# Side chains at a minibinder interface

The target is a bacterial Fe/B12 periplasmic-binding domain-containing protein.

Target sequence: MNYLKGPQRIVCLTEETTELLYKFGKQDRIVGISSFTVRPNLAKKEKPIISTFVNAKIDKILALKPDLVIGFSDVQSSIAKELIKNGLNVWISNQRSVNEIKSFIYQLGSLVNAKKKC

Starting binder sequence: SRAAADRLHVFLFRLTLYALDDDAEEAAEVVEEYGGEGPEFRAVYDEVLGPRPELRRRVEAALRRRRQ

Predicted structure:
Amino acid sequence: MNYLKGPQRIVCLTEETTELLYKFGKQDRIVGISSFTVRPNLAKKEKPIISTFVNAKIDKILALKPDLVIGFSDVQSSIAKELIKNGLNVWISNQRSVNEIKSFIYQLGSLVNAKKKC
Amino acid sequence: SRAAADRLHVFLFRLTLYALDDDAEEAAEVVEEYGGEGPEFRAVYDEVLGPRPELRRRVEAALRRRRQ
Repeated sequence: MNYLKGPQRIVCLTEETTELLYKFGKQDRIVGISSFTVRPNLAKKEKPIISTFVNAKIDKILALKPDLVIGFSDVQSSIAKELIKNGLNVWISNQRSVNEIKSFIYQLGSLVNAKKKC
Repeated sequence: SRAAADRLHVFLFRLTLYALDDDAEEAAEVVEEYGGEGPEFRAVYDEVLGPRPELRRRVEAALRRRRQ
């Protein structure tokens, strides 16, 4: 348990999750990204693009065999329902303030065993 | 609209991220790429940079340089 490093195969349905994982040096854990991803530019060159922000394809996500799918807000509730029904771990966050964003950054960093100094 | 709300969310998130890093050049780039003219975008700018007046000055200086 204490040697577990958190999820190893992450699908990022939002561009900010992809950007954060690159900033943490945990980009090796990314197996799929949103088509809206712009930062870092390298992400679109090296990661499979699986969805627009709203219209993710379930079959494409399942084929990547993720151990976590991360999305944002009620806009993704319908896709989250289908992913959960298919047995995937899903994190839908809803940060909408500076303090909630700080908390999300800390939570994601802790989840992927990133360095705690920011 | 939803497209406007998504742009505002990305602006809030990325501006916060680079303000936490104290990175005025990246924060300025975020303002150029994801900022907007409406009062909601100004409110985000003030919420994120208001507590950080020295960073705000550097961001604004960087924005002036980038406009030329």

However plausible, the structures and binding effects described here are predictions, not measurements.

## The hydrophobic surface around target I101 and L20

In this binder, L12→H leaves predicted binding essentially unaltered. Leucine, on helix 1, lies against target R96, S97 and I101, and histidine keeps the contacts with S97 and I101. The position appears tolerant, and the starting design remains the parent, the best design so far.

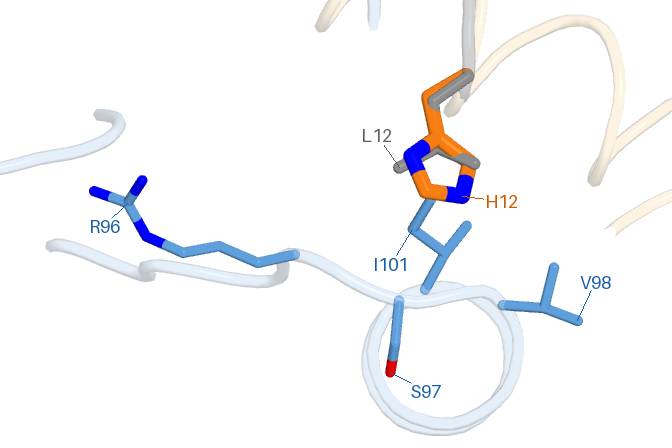
L12→H beside target R96, S97, V98 and I101, with the old side chain gray, the new one orange and target residues blue. Only one of the repeated predictions is pictured each time, with dashes for its possible hydrogen bonds; the discussion ignores those that don't recur across predictions.

For the E47→A variant, the computed result is parity with the parent. Glutamate on helix 3 rests against target V98, which alanine only grazes, so this contact seems to contribute little. E47 stays.

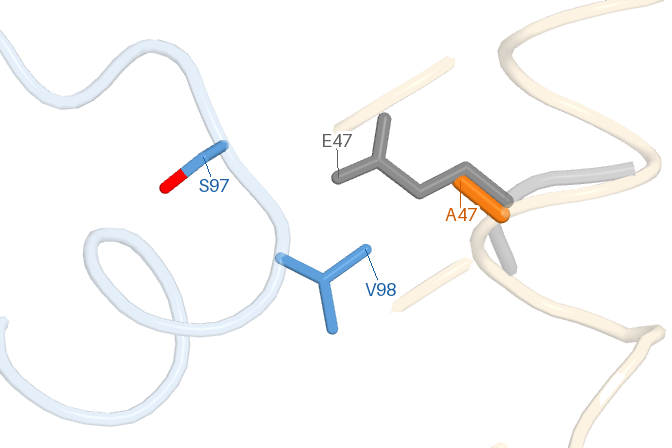
E47→A with target S97 and V98.

T16→L/E47→V seems to hurt predicted binding badly. In the parent, T16 meets target I101 and E47 meets target V98. The variant cannot be placed reliably on the target, so contacts offer no explanation, and neither mutation can be blamed alone.

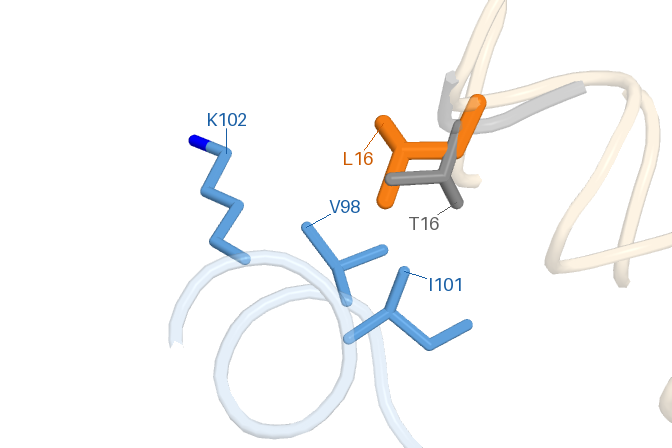
T16→L with target V98, I101 and K102.

The L17→A variant is predicted to bind less tightly than the parent. Leucine reaches from helix 1 to target E19, L20 and K23, whereas alanine merely brushes target L20 and I105. A methyl group is probably too small to cover this surface.

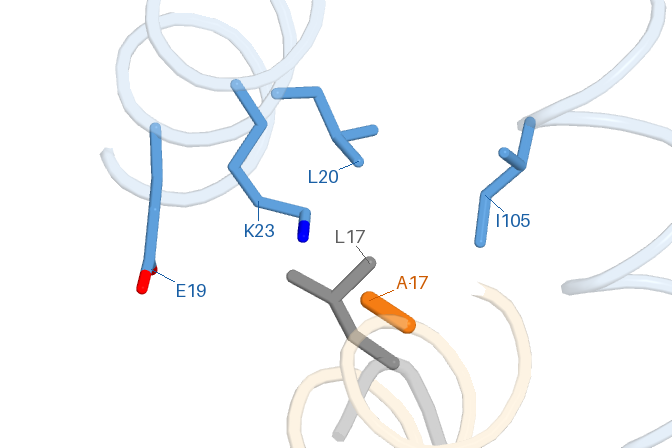
L17→A with target E19, L20, K23 and I105.

L17→M is modelled as a probable improvement. Methionine keeps leucine's contacts and adds target I105, suggesting that its longer, flexible chain reaches more of the hydrophobic surface. This variant becomes the parent.

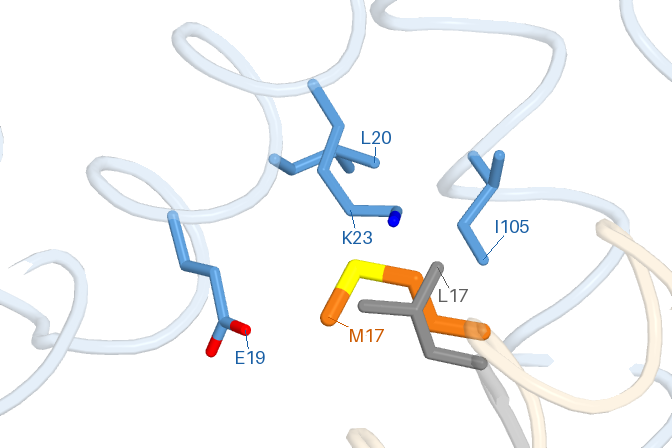
L17→M with target E19, L20, K23 and I105.

In this binder, T16→W sharply reduces predicted binding. Threonine sits against target I101, but with tryptophan no dependable bound arrangement emerges. The bulky indole may not fit, though there are no new contacts to confirm this.

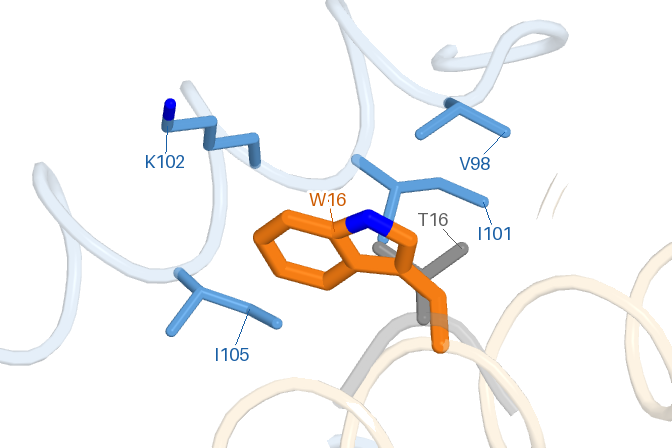
T16→W with target V98, I101, K102 and I105.

## Helix 1 and the charged stretch from target E15 to K23

For D6→R, the computed result is a gain over the parent. Aspartate, early in helix 1, has no lasting contact with the target. Arginine lies against target T14 and F53 and forms salt bridges with target E15 and E16. Replacing a negative charge with a long, positive side chain plausibly suits this acidic patch. R6 is carried forward.

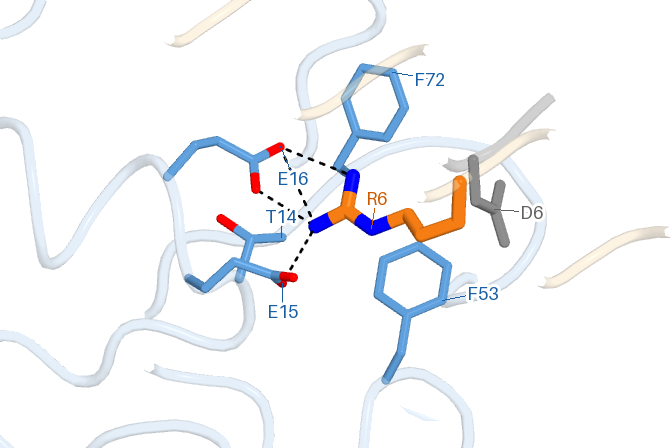
D6→R with target T14, E15, E16 and F53.

R6→I seems to hurt predicted binding. Isoleucine still touches target F53 but gives up target T14 and arginine's salt bridges. Contacts gained elsewhere, including binder Y34 with target V38 and R39, do not compensate, which supports a role for charge at position 6.

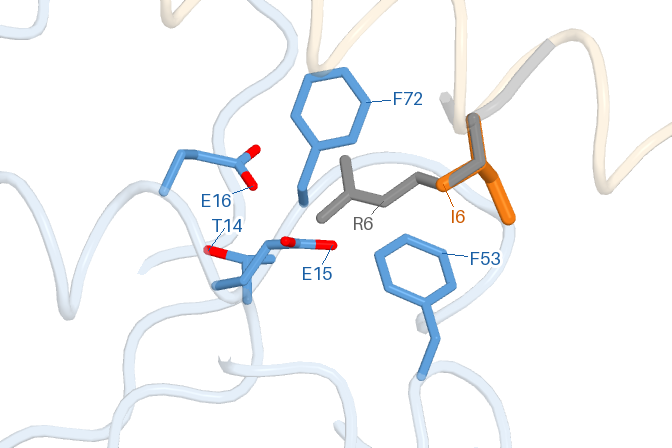
R6→I with target T14, E15, E16 and F53.

The D21→E variant is expected to bind less tightly than the parent. Both acids form a salt bridge with target K23, but only aspartate also nestles against it. The extra methylene may spoil that close fit even though the charge is conserved.

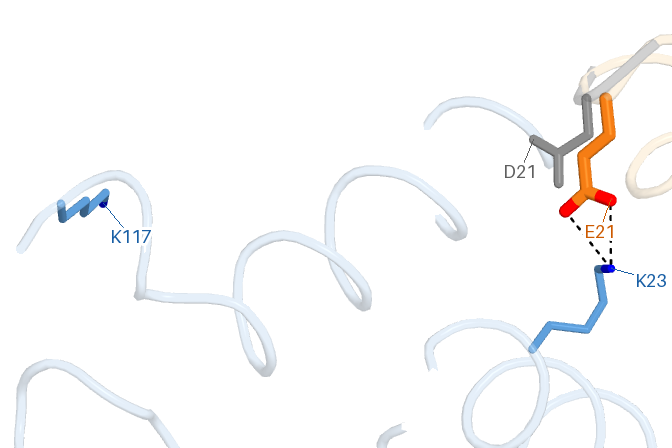
D21→E with target K23 and K117.

V10→N/T16→M is modelled as a probable impairment. Valine rests on target E15, while asparagine only skims target E15 and E16. Methionine keeps the contacts that threonine makes in this parent, target V98 and I101, but neighbouring binder M17 loses target I105. Either mutation, or both, could be responsible.

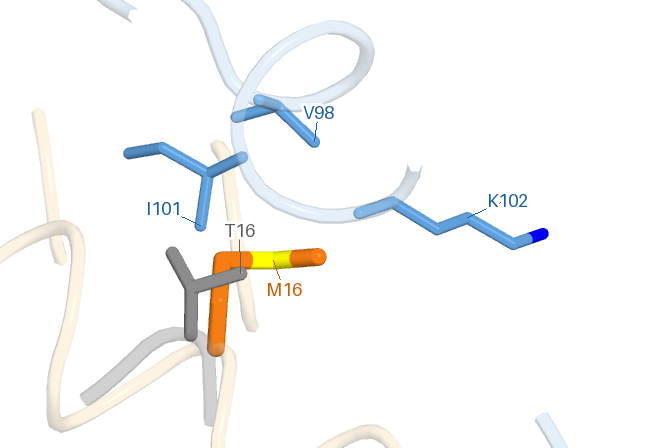
T16→M with target V98, I101 and K102.

In this binder, R14→L/M17→L boosts predicted binding. Arginine forms a salt bridge with target E19 but also sits near the positive target R39. L14 instead lies along target E16 and E19. At position 17, the restored leucine keeps target L20, K23 and I105 and loses target E19.

Relief of charge repulsion may outweigh the lost salt bridge. The earlier preference for methionine over leucine at 17 also points toward position 14, although R14→L is not tested alone. Both mutations pass into the parent.

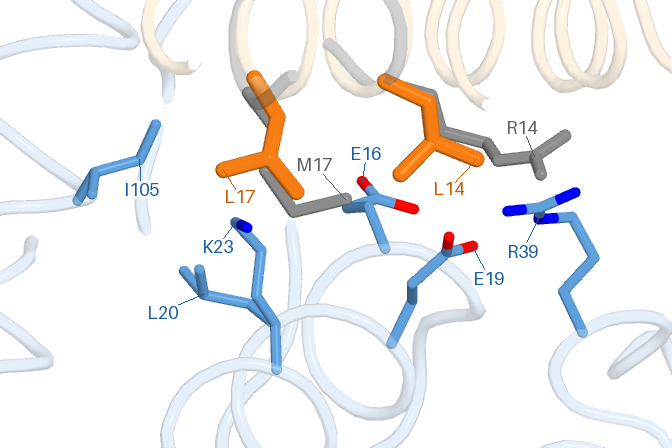
R14→L/M17→L with target E16, E19, L20, K23, R39 and I105.

## The flanks at target V98 and R39

For V48→M, the computed result is a loss relative to the parent. Valine on helix 3 now scarcely reaches target V98. Methionine makes fuller contact, but binder T16 loses that same residue and binder E33 loses target R39. The larger side chain may shift how the binder sits.

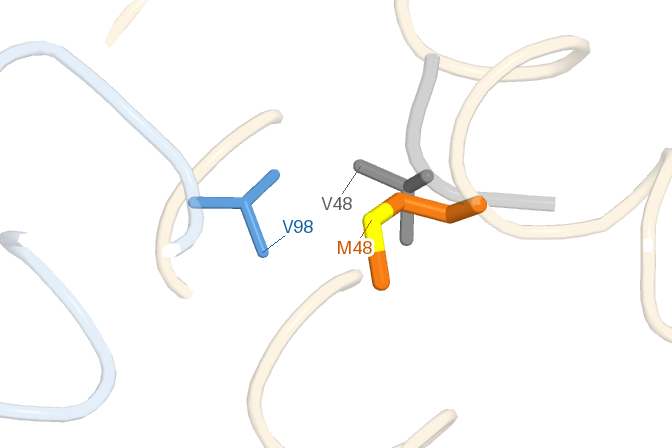
V48→M with target V98.

L12→M/E29→Q seems neutral for predicted binding. Methionine keeps target I101 and trades target R96 for S97 and V98. On helix 2, glutamine gives up the salt bridge to target R39 and hardly touches it. The effects could be small or could cancel, and the parent is unchanged.

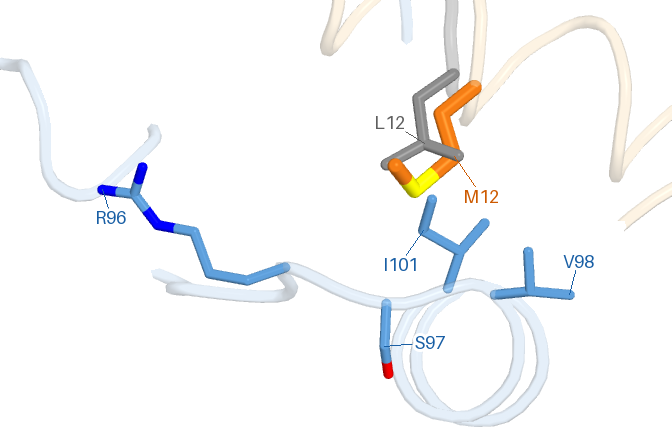
L12→M with target R96, S97, V98 and I101.

The E33→K variant is predicted to bind about as tightly as the parent. Lysine on helix 2 still leans on target R39, without glutamate's salt bridge. Binder E26 and E29 also pair with that arginine, which may explain why charge reversal is tolerated. E33 stays.

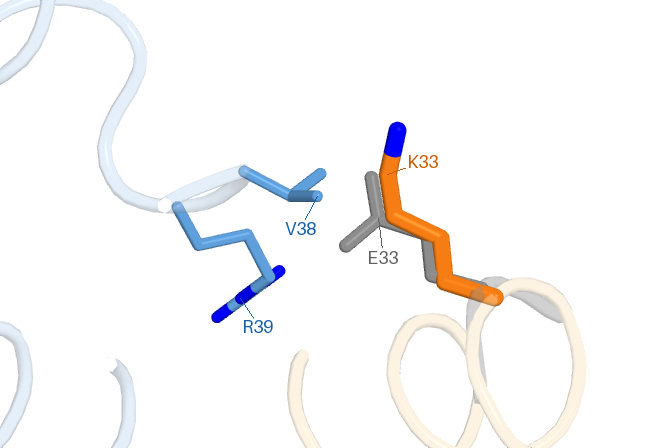
E33→K with target V38 and R39.

## Around target E16 and the Q95 to V98 segment

F13→Y is modelled as a probable impairment, and a large one. Both rings, in the middle of helix 1, contact target E16, L20, Q95, I101 and F104, so the contacts do not explain the loss. One possibility is that the added hydroxyl is costly to bury in a snug, largely nonpolar pocket.

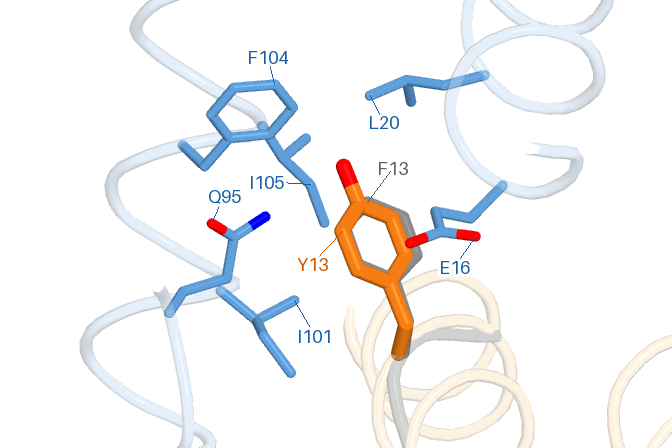
F13→Y with target E16, L20, Q95, I101 and F104.

In this binder, H9→M does not appreciably alter predicted binding. Histidine hydrogen-bonds to target E16 and touches target F72 and Q95. Methionine loses the hydrogen bond and lies against target F72 and R96. Nonpolar packing may make up the difference, and H9 is retained.

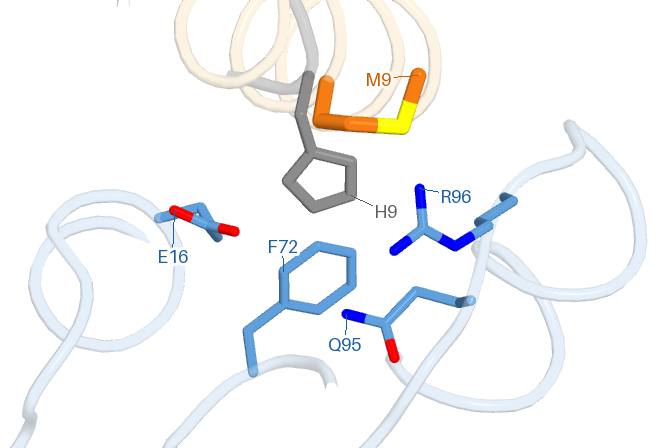
H9→M with target E16, F72, Q95 and R96.

For V48→Y, the computed result is a large loss relative to the parent. Tyrosine presses against target V98, where valine makes only a glancing contact. Meanwhile binder T16, F13 and L14 lose target V98, Q95 and E16 respectively, although F13 gains target I105. As with methionine, added bulk on helix 3 appears to disturb the seating of helix 1.

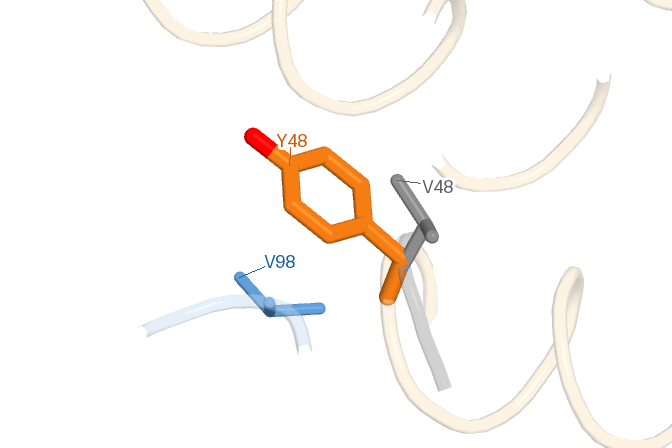
V48→Y with target V98.

## The interface as a whole

The best design is the parent produced by R14→L/M17→L. Because position 17 returns to leucine, it differs from the start only by D6→R/R14→L. It is predicted to bind far better than the start, and its interface is modelled with confidence.

Final binder sequence: SRAAARRLHVFLFLLTLYALDDDAEEAAEVVEEYGGEGPEFRAVYDEVLGPRPELRRRVEAALRRRRQ

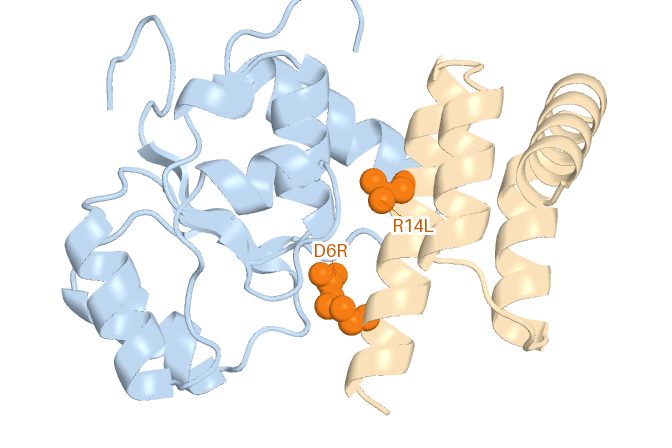
The final complex, with the target pale blue, the binder pale orange and the side chains from D6→R/R14→L as orange spheres.

The predictions favor an interface carried by helix 1. Its nonpolar centre is phenylalanine at 13, set among target L20, I101 and F104, with compact threonine at 16 and leucine or methionine at 17. Leucine appears preferable to arginine at 14, near target R39. Complementary charges lie at either end: arginine at 6, which pairs with target E15, E16 and D74 in the final model, and aspartate at 21 against target K23. Helix 2 offers glutamates to target R39, though not all seem necessary, and binder positions 9, 12, 33 and 47 each tolerate a substitution.

The predictions disfavor tyrosine at 13, tryptophan and possibly other larger residues at 16, alanine at 17, glutamate at 21, and aspartate or isoleucine at 6. At 48, opposite target V98, they favor keeping the small valine over methionine or tyrosine.